Nanobody design against a DUF2281 domain-containing protein

The starting design was a 120-residue nanobody (VHH) that sat with all three of its CDR loops against the target, a DUF2281 domain-containing protein. Numbering is sequential along each chain, with no antibody scheme applied.

Target sequence: MSGEIELFPEWMLDPKRKEDVLLFLRELPAPPRRRKEALVAWARYVGLVLTKEDIKAILKPGEEYVEPWREF

Starting nanobody: QVQLQESGGGLVQAGGSLRLSCAASGSTFNIIYTGWYRQAPGKQRELLASINKQGITNYADSVKDRFTISRDNAKNTVYLQINSLKPEDTAVYYCNSDVMRSILNITDYWGQGTQVTVSS

Modelled complex:
Amino acid sequence: MSGEIELFPEWMLDPKRKEDVLLFLRELPAPPRRRKEALVAWARYVGLVLTKEDIKAILKPGEEYVEPWREF
Amino acid sequence: QVQLQESGGGLVQAGGSLRLSCAASGSTFNIIYTGWYRQAPGKQRELLASINKQGITNYADSVKDRFTISRDNAKNTVYLQINSLKPEDTAVYYCNSDVMRSILNITDYWGQGTQVTVSS
Repeated sequence: MSGEIELFPEWMLDPKRKEDVLLFLRELPAPPRRRKEALVAWARYVGLVLTKEDIKAILKPGEEYVEPWREF
Repeated sequence: QVQLQESGGGLVQAGGSLRLSCAASGSTFNIIYTGWYRQAPGKQRELLASINKQGITNYADSVKDRFTISRDNAKNTVYLQINSLKPEDTAVYYCNSDVMRSILNITDYWGQGTQVTVSS
């Protein structure tokens, strides 16, 4: 395969495991901005359209994430 | 580094067609997603169509029956075929590509845009 096969582990590519992916991304040791970037990249890689609820799911209590992350 | 260059815009009469090109150069191996957008003066930039590394495409409902996105990997180029053009399609058309080096290292790049003007 390519030398970049560790971009997403195979379990993250299973469409039935979306909720597990959201939880994993929420718990990444990174600021909310970088976690959102990872969420968007994952969704684009697997061919999913994100909802506002998906974006909120990767925020921890008390975190605020201001647009313009929508579809840009 | 990735550089994107749009081309293929111009002035066209209503009902006409154009094929827009988004040519990528530089470290293109890690491009995982390319989207075509447009922005008319005073309006928000809107996503029209996208294609990912696996070849999965998506379209905005407003253009689904008129626009087609495709890719030529040998040329590192993504195309947007825009048919049955209306004056409302007048805008600057942009491509945007995501480059992913790791799950926490994602960068996107924009082209400079190509003007499409549809006369009635």

In CDR1, Ile32 lay against target Ala41 and Tyr45, and Tyr33 against target Arg44. In CDR2, Asn52 hydrogen-bonded to the target backbone at Arg44 and Tyr45, Gln54 did so at Tyr45, and Ile56 rested on target Gly47. In CDR3, Asp98 formed a salt bridge with target Arg44, while Met100, Ile103, Leu104 and Ile106 covered a nonpolar patch made of the target's Leu7, Phe8, Leu25, Ala30, Ala38 and Ala41.

All structures and binding effects here were computed, not measured, and may be mistaken. Each round made substitutions in the reference, meaning the best design up to that point, and was compared with it.

Round 1 combined Phe29Trp, Tyr33Gly and Met100Ile, and predicted affinity fell. The variant could not be placed confidently, so only the old contacts offered clues. Glycine removed the ring that had lain on target Arg44, and branched isoleucine may have lacked methionine's reach toward target Leu7 and Phe8. Phe29, in CDR1, had made no consistent contact.

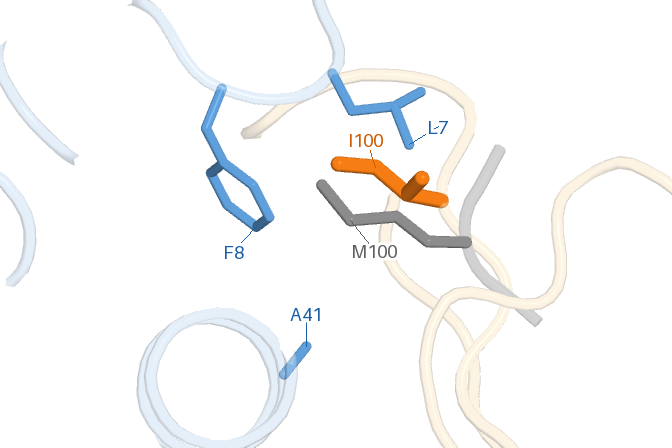
Met100Ile near target Leu7, Phe8 and Ala41, with the old side chain in gray, the new one in orange and target residues in blue. Throughout, dashed lines are the polar contacts of just the one model drawn; a bond that most other predictions lack is treated as absent in the text.

Round 2 made Ser102Asn, Leu104Met and Ile106Leu in CDR3, and was predicted to weaken binding. No reliable pose emerged. Ser102 had no lasting contact, but Leu104 had touched target Ala30, and Ile106 target Ala38 and Ala41. Both of their replacements were still nonpolar, so shape may have mattered against these small alanines.

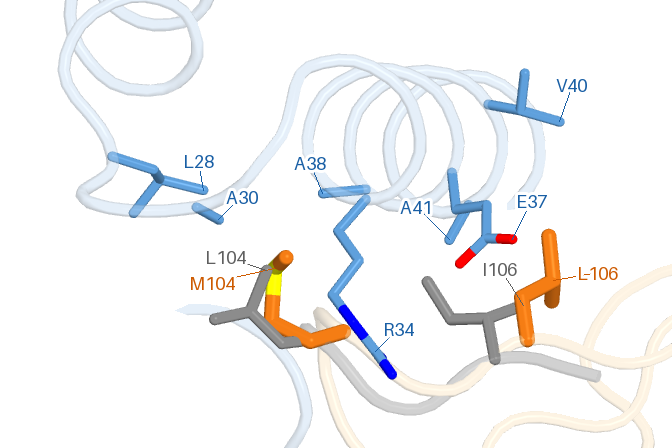
Leu104Met and Ile106Leu with target Ala30, Ala38, Ala41 and nearby residues.

With Tyr33Ile and Ile103Tyr, the round 3 variant was less likely to bind, by the model, and its position was uncertain. Position 33 lost a flat ring suited to lying along target Arg44. Position 103 gained a larger, more polar side chain that may have fitted poorly beside target Phe8 and Leu25.

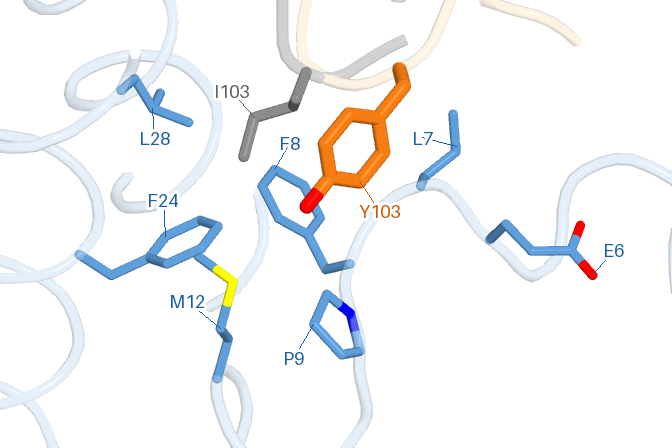
Ile103Tyr, laid onto the earlier design's pose, near target Phe8, Met12, Phe24 and Leu28.

Round 4 tried Ile32Val, Asn52Met and Ser102Met, which together were predicted to destabilize the complex greatly. There was no trustworthy structure to inspect. Methionine could not reproduce the hydrogen bonds from the Asn52 amide to the target backbone at Arg44 and Tyr45, and valine offered less surface to target Ala41 and Tyr45. Either loss could have contributed.

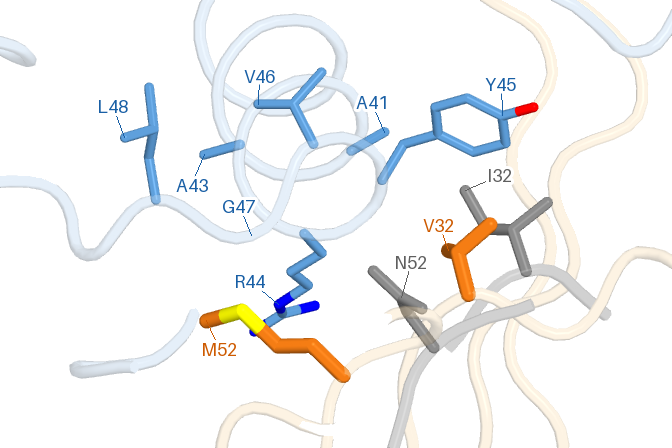
Asn52Met and Ile32Val beside target Ala41, Arg44 and Tyr45.

Round 5 introduced Thr28Ile, Tyr33Phe and Asn58Ile, and predicted affinity rose. In CDR2, Asn58 had had no stable partner, whereas Ile58 settled against target Gly47 and Val49, a loop surface suited to a nonpolar side chain. Phe33 kept the contact with target Arg44, suggesting that the tyrosine hydroxyl was dispensable. Position 28, in CDR1, had no steady contact either way. The added packing was a plausible cause, though it was not tested alone. This variant became the reference.

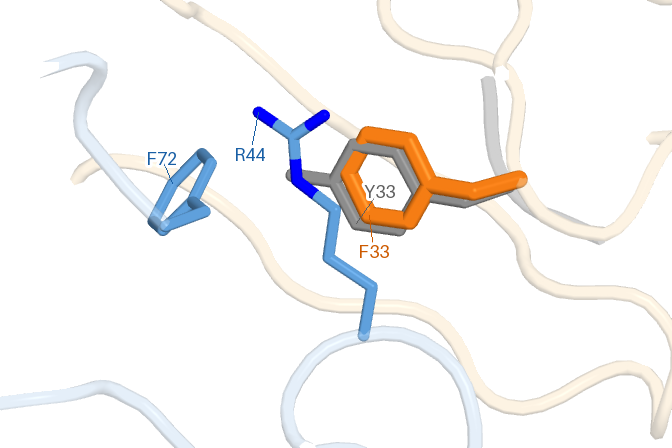
Tyr33Phe with target Arg44 and Phe72.

Round 6 paired Gln54Lys with Asp108Arg and was predicted to weaken binding. Lys54 still lay against target Tyr45 but lost glutamine's hydrogen bond to its backbone. In CDR3, Asp108 had only grazed target Arg70, and its replacement brought a positive charge close to target Arg44. The lost bond and the repulsion were both possible costs.

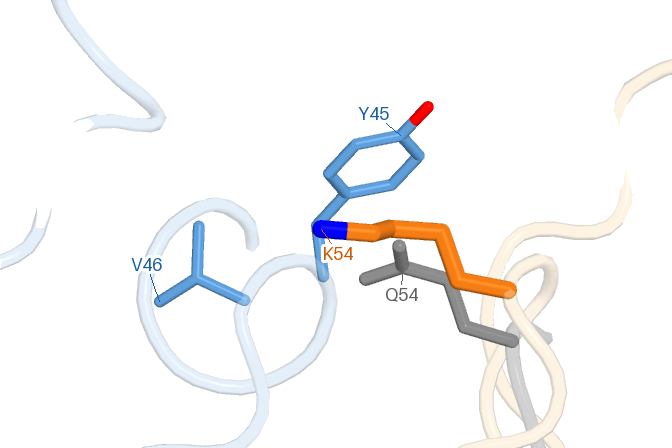
Gln54Lys beside target Tyr45 and Val46.

In round 7, Ile32Val, Gln54Lys and Asp108Arg sharply lowered predicted affinity, leaving no dependable pose. The variant differed from round 6 only by Ile32Val, so trimming the side chain that met target Ala41 and Tyr45 appeared costly in this background.

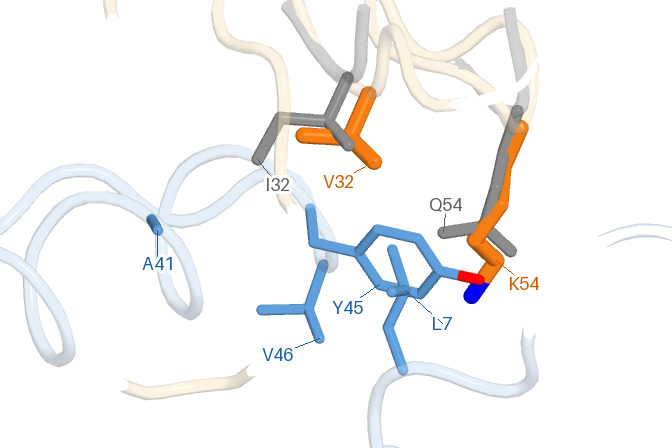
Ile32Val and Gln54Lys with target Leu7, Ala41, Tyr45 and Val46.

The round 8 substitutions, Ile32Leu, Phe33Leu and Asn96Ser, made the nanobody far less likely to bind, by the model. Its placement was unresolved. Asn96, in CDR3, had merely brushed target Arg70. The likelier costs were in CDR1, where leucines altered the branching against target Ala41 and Tyr45 and removed the ring against target Arg44.

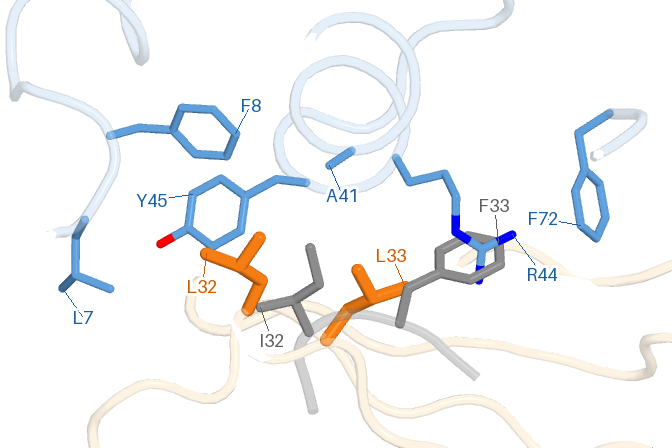
Ile32Leu and Phe33Leu near target Ala41, Arg44 and Tyr45.

Round 9 made Ile32Val and Gln54Lys, and the predicted complex scored below the reference. Val32 still touched target Tyr45 but no longer reached Ala41, and Lys54 again lacked the backbone hydrogen bond. In CDR3, Ile103 picked up target Met12 while Leu104 lost target Arg34. The drop was smaller than in round 7, implying that Asp108Arg had added to the loss there.

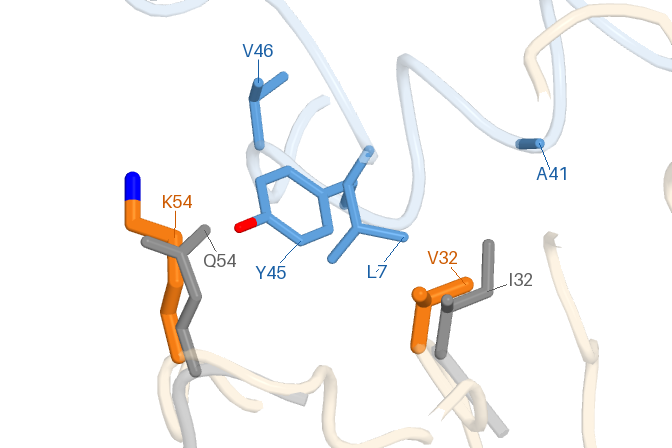
Ile32Val and Gln54Lys near target Leu7, Ala41 and Tyr45.

Round 10 brought Phe33His, Leu104Lys and Ile106Leu, with a steep fall in predicted affinity and no convincing pose. Leu104 had lain among target Leu28, Ala30 and Arg34, where lysine would put a charge beside nonpolar groups and an arginine. Histidine offered target Arg44 a smaller, more polar ring, and Leu106 reshaped the side chain facing target Ala41.

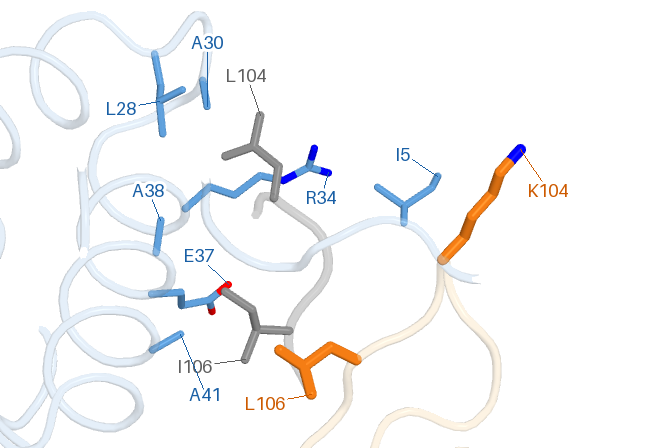
Ile106Leu and Leu104Lys, laid onto the earlier design's pose, near target Leu28, Ala30, Arg34 and Ala41.

In round 11, Asp98Ala and Asp108Arg were predicted to stabilize the complex. Alanine gave up the salt bridges from Asp98 to target Arg44 and Arg70, while Arg108 formed one with target Glu37, despite remaining near the like-charged target Arg44. The interface also shifted. Phe33 gained target Ala41, and Leu47 and Ser50 of the nanobody engaged target Arg44 through packing and a hydrogen bond, respectively. Target Tyr45 lost its contacts with Ile32 and Lys53, and its backbone hydrogen bond with Gln54.

Arg108 had appeared in poorer variants while Asp98 was present, so removing the aspartate may have allowed an arrangement in which it reached target Glu37. Asp98Ala was not tried alone. Both substitutions passed into the new reference.

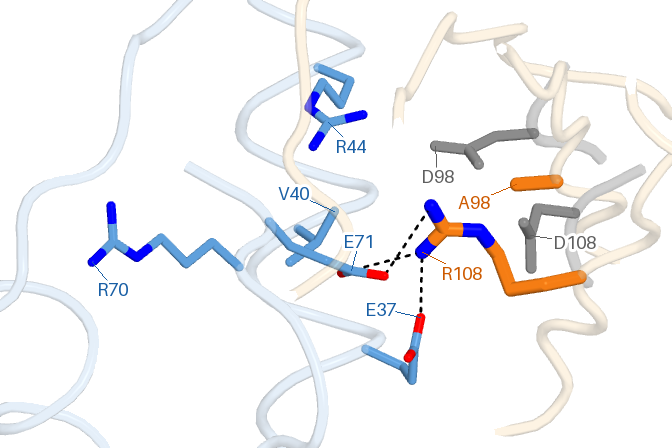
Asp108Arg and Asp98Ala with target Glu37, Arg44, Arg70 and Glu71.

Round 12 tested Phe29Ile, Ile56Thr and Leu104Tyr, which were predicted to weaken binding severely. The model found no settled arrangement. Phe29 had only skimmed target Glu4, and Ile56 target Tyr45 and Gly47. Leu104 had a firmer contact, with target Leu28, which a bulky tyrosine may have disturbed.

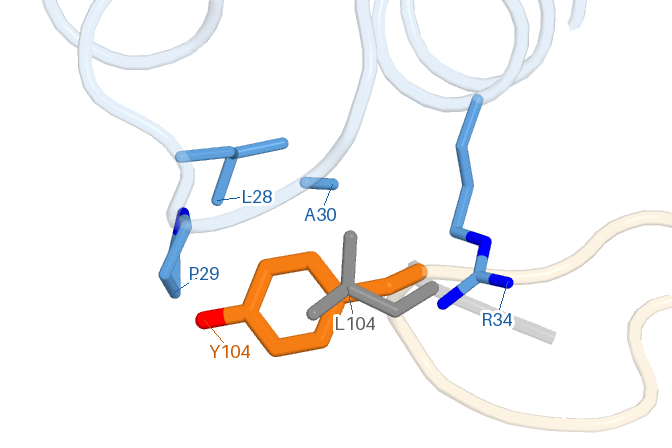
Leu104Tyr, laid onto the earlier design's pose, with target Leu28, Pro29, Ala30 and Arg34.

With Ile32Gly, Gln54Asp and Ile103Leu in round 13, predicted affinity dropped far below the reference, and the pose was unreliable. Glycine removed the side chain bridging target Leu7 and Ala41. Aspartate put a short, charged group where Gln54 had lain on target Tyr45, and leucine changed the shape facing target Phe8 and Ala38. The three effects could not be separated.

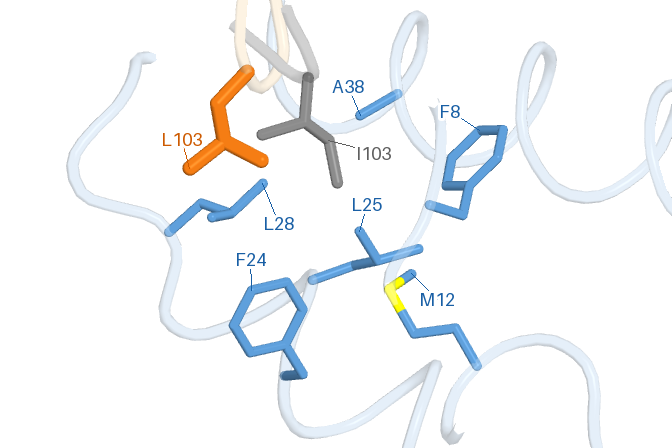
Ile103Leu, laid onto the earlier design's pose, near target Phe8, Leu25, Leu28 and Ala38.

Round 14 combined Phe33Leu, Ser50Asp and Ile56Phe, and binding became much less likely, by the model. No firm pose was obtained. The Phe33 ring had covered target Val40, Ala41 and Arg44, and Ser50, in CDR2, had hydrogen-bonded to that arginine. Aspartate might seem a natural partner for it, but any benefit failed to offset the combined changes, which also enlarged the lightly engaged position 56.

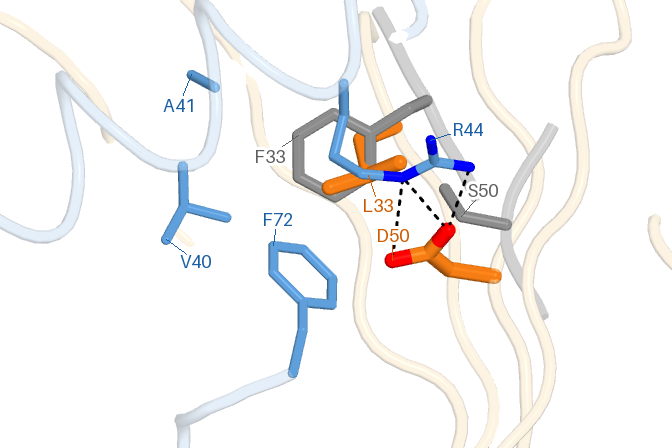
Phe33Leu and Ser50Asp with target Val40, Ala41, Arg44 and Phe72.

Round 15 made Phe29Ser, Gln54Lys and Asn105Asp, and was predicted to strengthen binding. The contacts did not explain the gain. Ser29 lost a marginal contact with target Glu4, position 105 in CDR3 had no consistent partner before or after, and Lys54 lay on target Tyr45 as glutamine had. Unlike in rounds 6, 7 and 9, Gln54 no longer had a backbone hydrogen bond to lose, which may have made lysine acceptable. All three substitutions were carried forward.

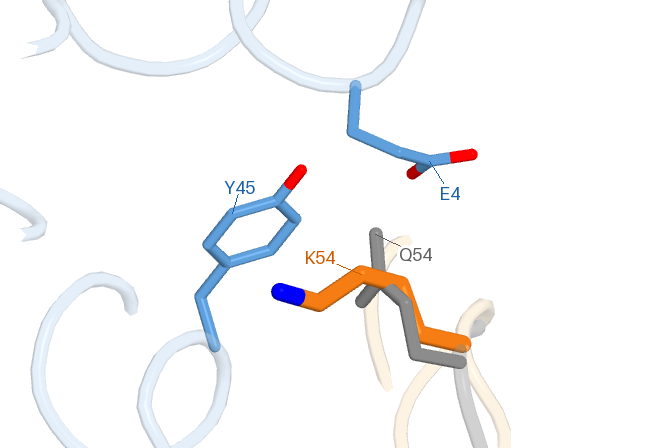
Gln54Lys with target Glu4 and Tyr45.

Round 16 tried Lys54Ser, Ile58Thr and Leu104Pro, which were predicted to destabilize the complex markedly. The variant had no credible pose. Serine offered less surface to target Tyr45, and threonine brought a hydroxyl to the contact with target Arg44, Gly47 and Val49. Proline removed the leucine from target Leu28 and Pro29 and may also have constrained CDR3.

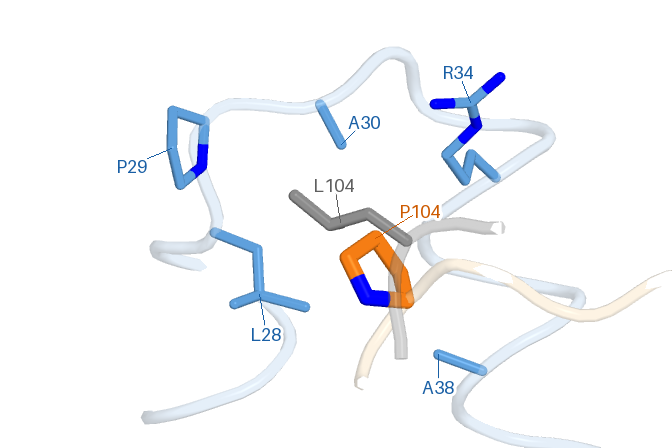
Leu104Pro near target Leu28, Pro29, Ala30, Arg34 and Ala38.

The best design overall came from round 15. It carried Thr28Ile, Phe29Ser, Tyr33Phe, Gln54Lys, Asn58Ile, Asp98Ala, Asn105Asp and Asp108Arg, and its confidently modelled complex scored far above the start.

Final nanobody: QVQLQESGGGLVQAGGSLRLSCAASGSISNIIFTGWYRQAPGKQRELLASINKKGITIYADSVKDRFTISRDNAKNTVYLQINSLKPEDTAVYYCNSAVMRSILDITRYWGQGTQVTVSS

Its framework also held the target's C-terminal loop. Nanobody Tyr37, Gln44, Arg45 and Trp110 lay against target Trp69, and Tyr37 hydrogen-bonded to target Glu71. Nanobody Glu46 formed a salt bridge with target Arg70, whose backbone bonded to that of nanobody Arg45 and Leu47. Arg108 paired with both Glu37 and Glu71 of the target.

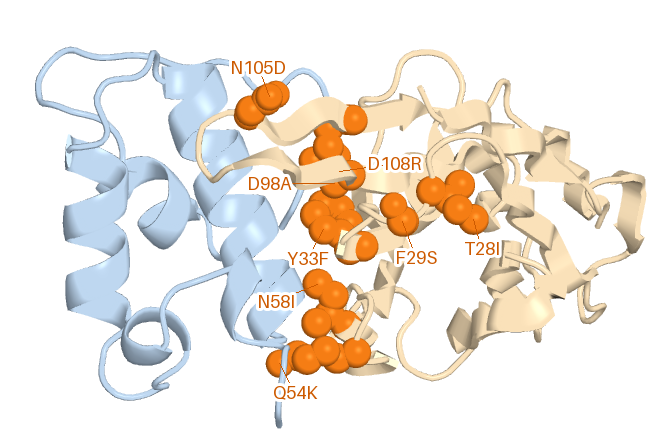
The whole final complex, with the target in pale blue, the nanobody in pale orange and side chains that differ from the start as orange spheres.

For this target, the predictions favored nonpolar coverage of the helix bearing Ala38, Val40, Ala41 and Arg44 and of the surfaces beside it. On the nanobody, that meant isoleucine at 32, phenylalanine at 33, isoleucine at 58 against target Gly47 and Val49, and Met100, Ile103, Leu104 and Ile106 across target Phe8, Leu28, Pro29 and Ala38. The favored polar contacts were Asn52 to the target backbone, the framework to target Arg70 and Glu71, and Arg108 to target Glu37 and Glu71, provided it was accompanied by Ala98. Position 54 suited a long side chain on target Tyr45, with lysine appearing in a better design only once glutamine's hydrogen bond was gone.

The predictions argued against shrinking position 32, replacing the six-membered ring at 33, removing the amide at 52, or reshaping the nonpolar CDR3 residues, even conservatively. Because the substitutions came in groups, these were patterns across variants and did not establish the cost of each one.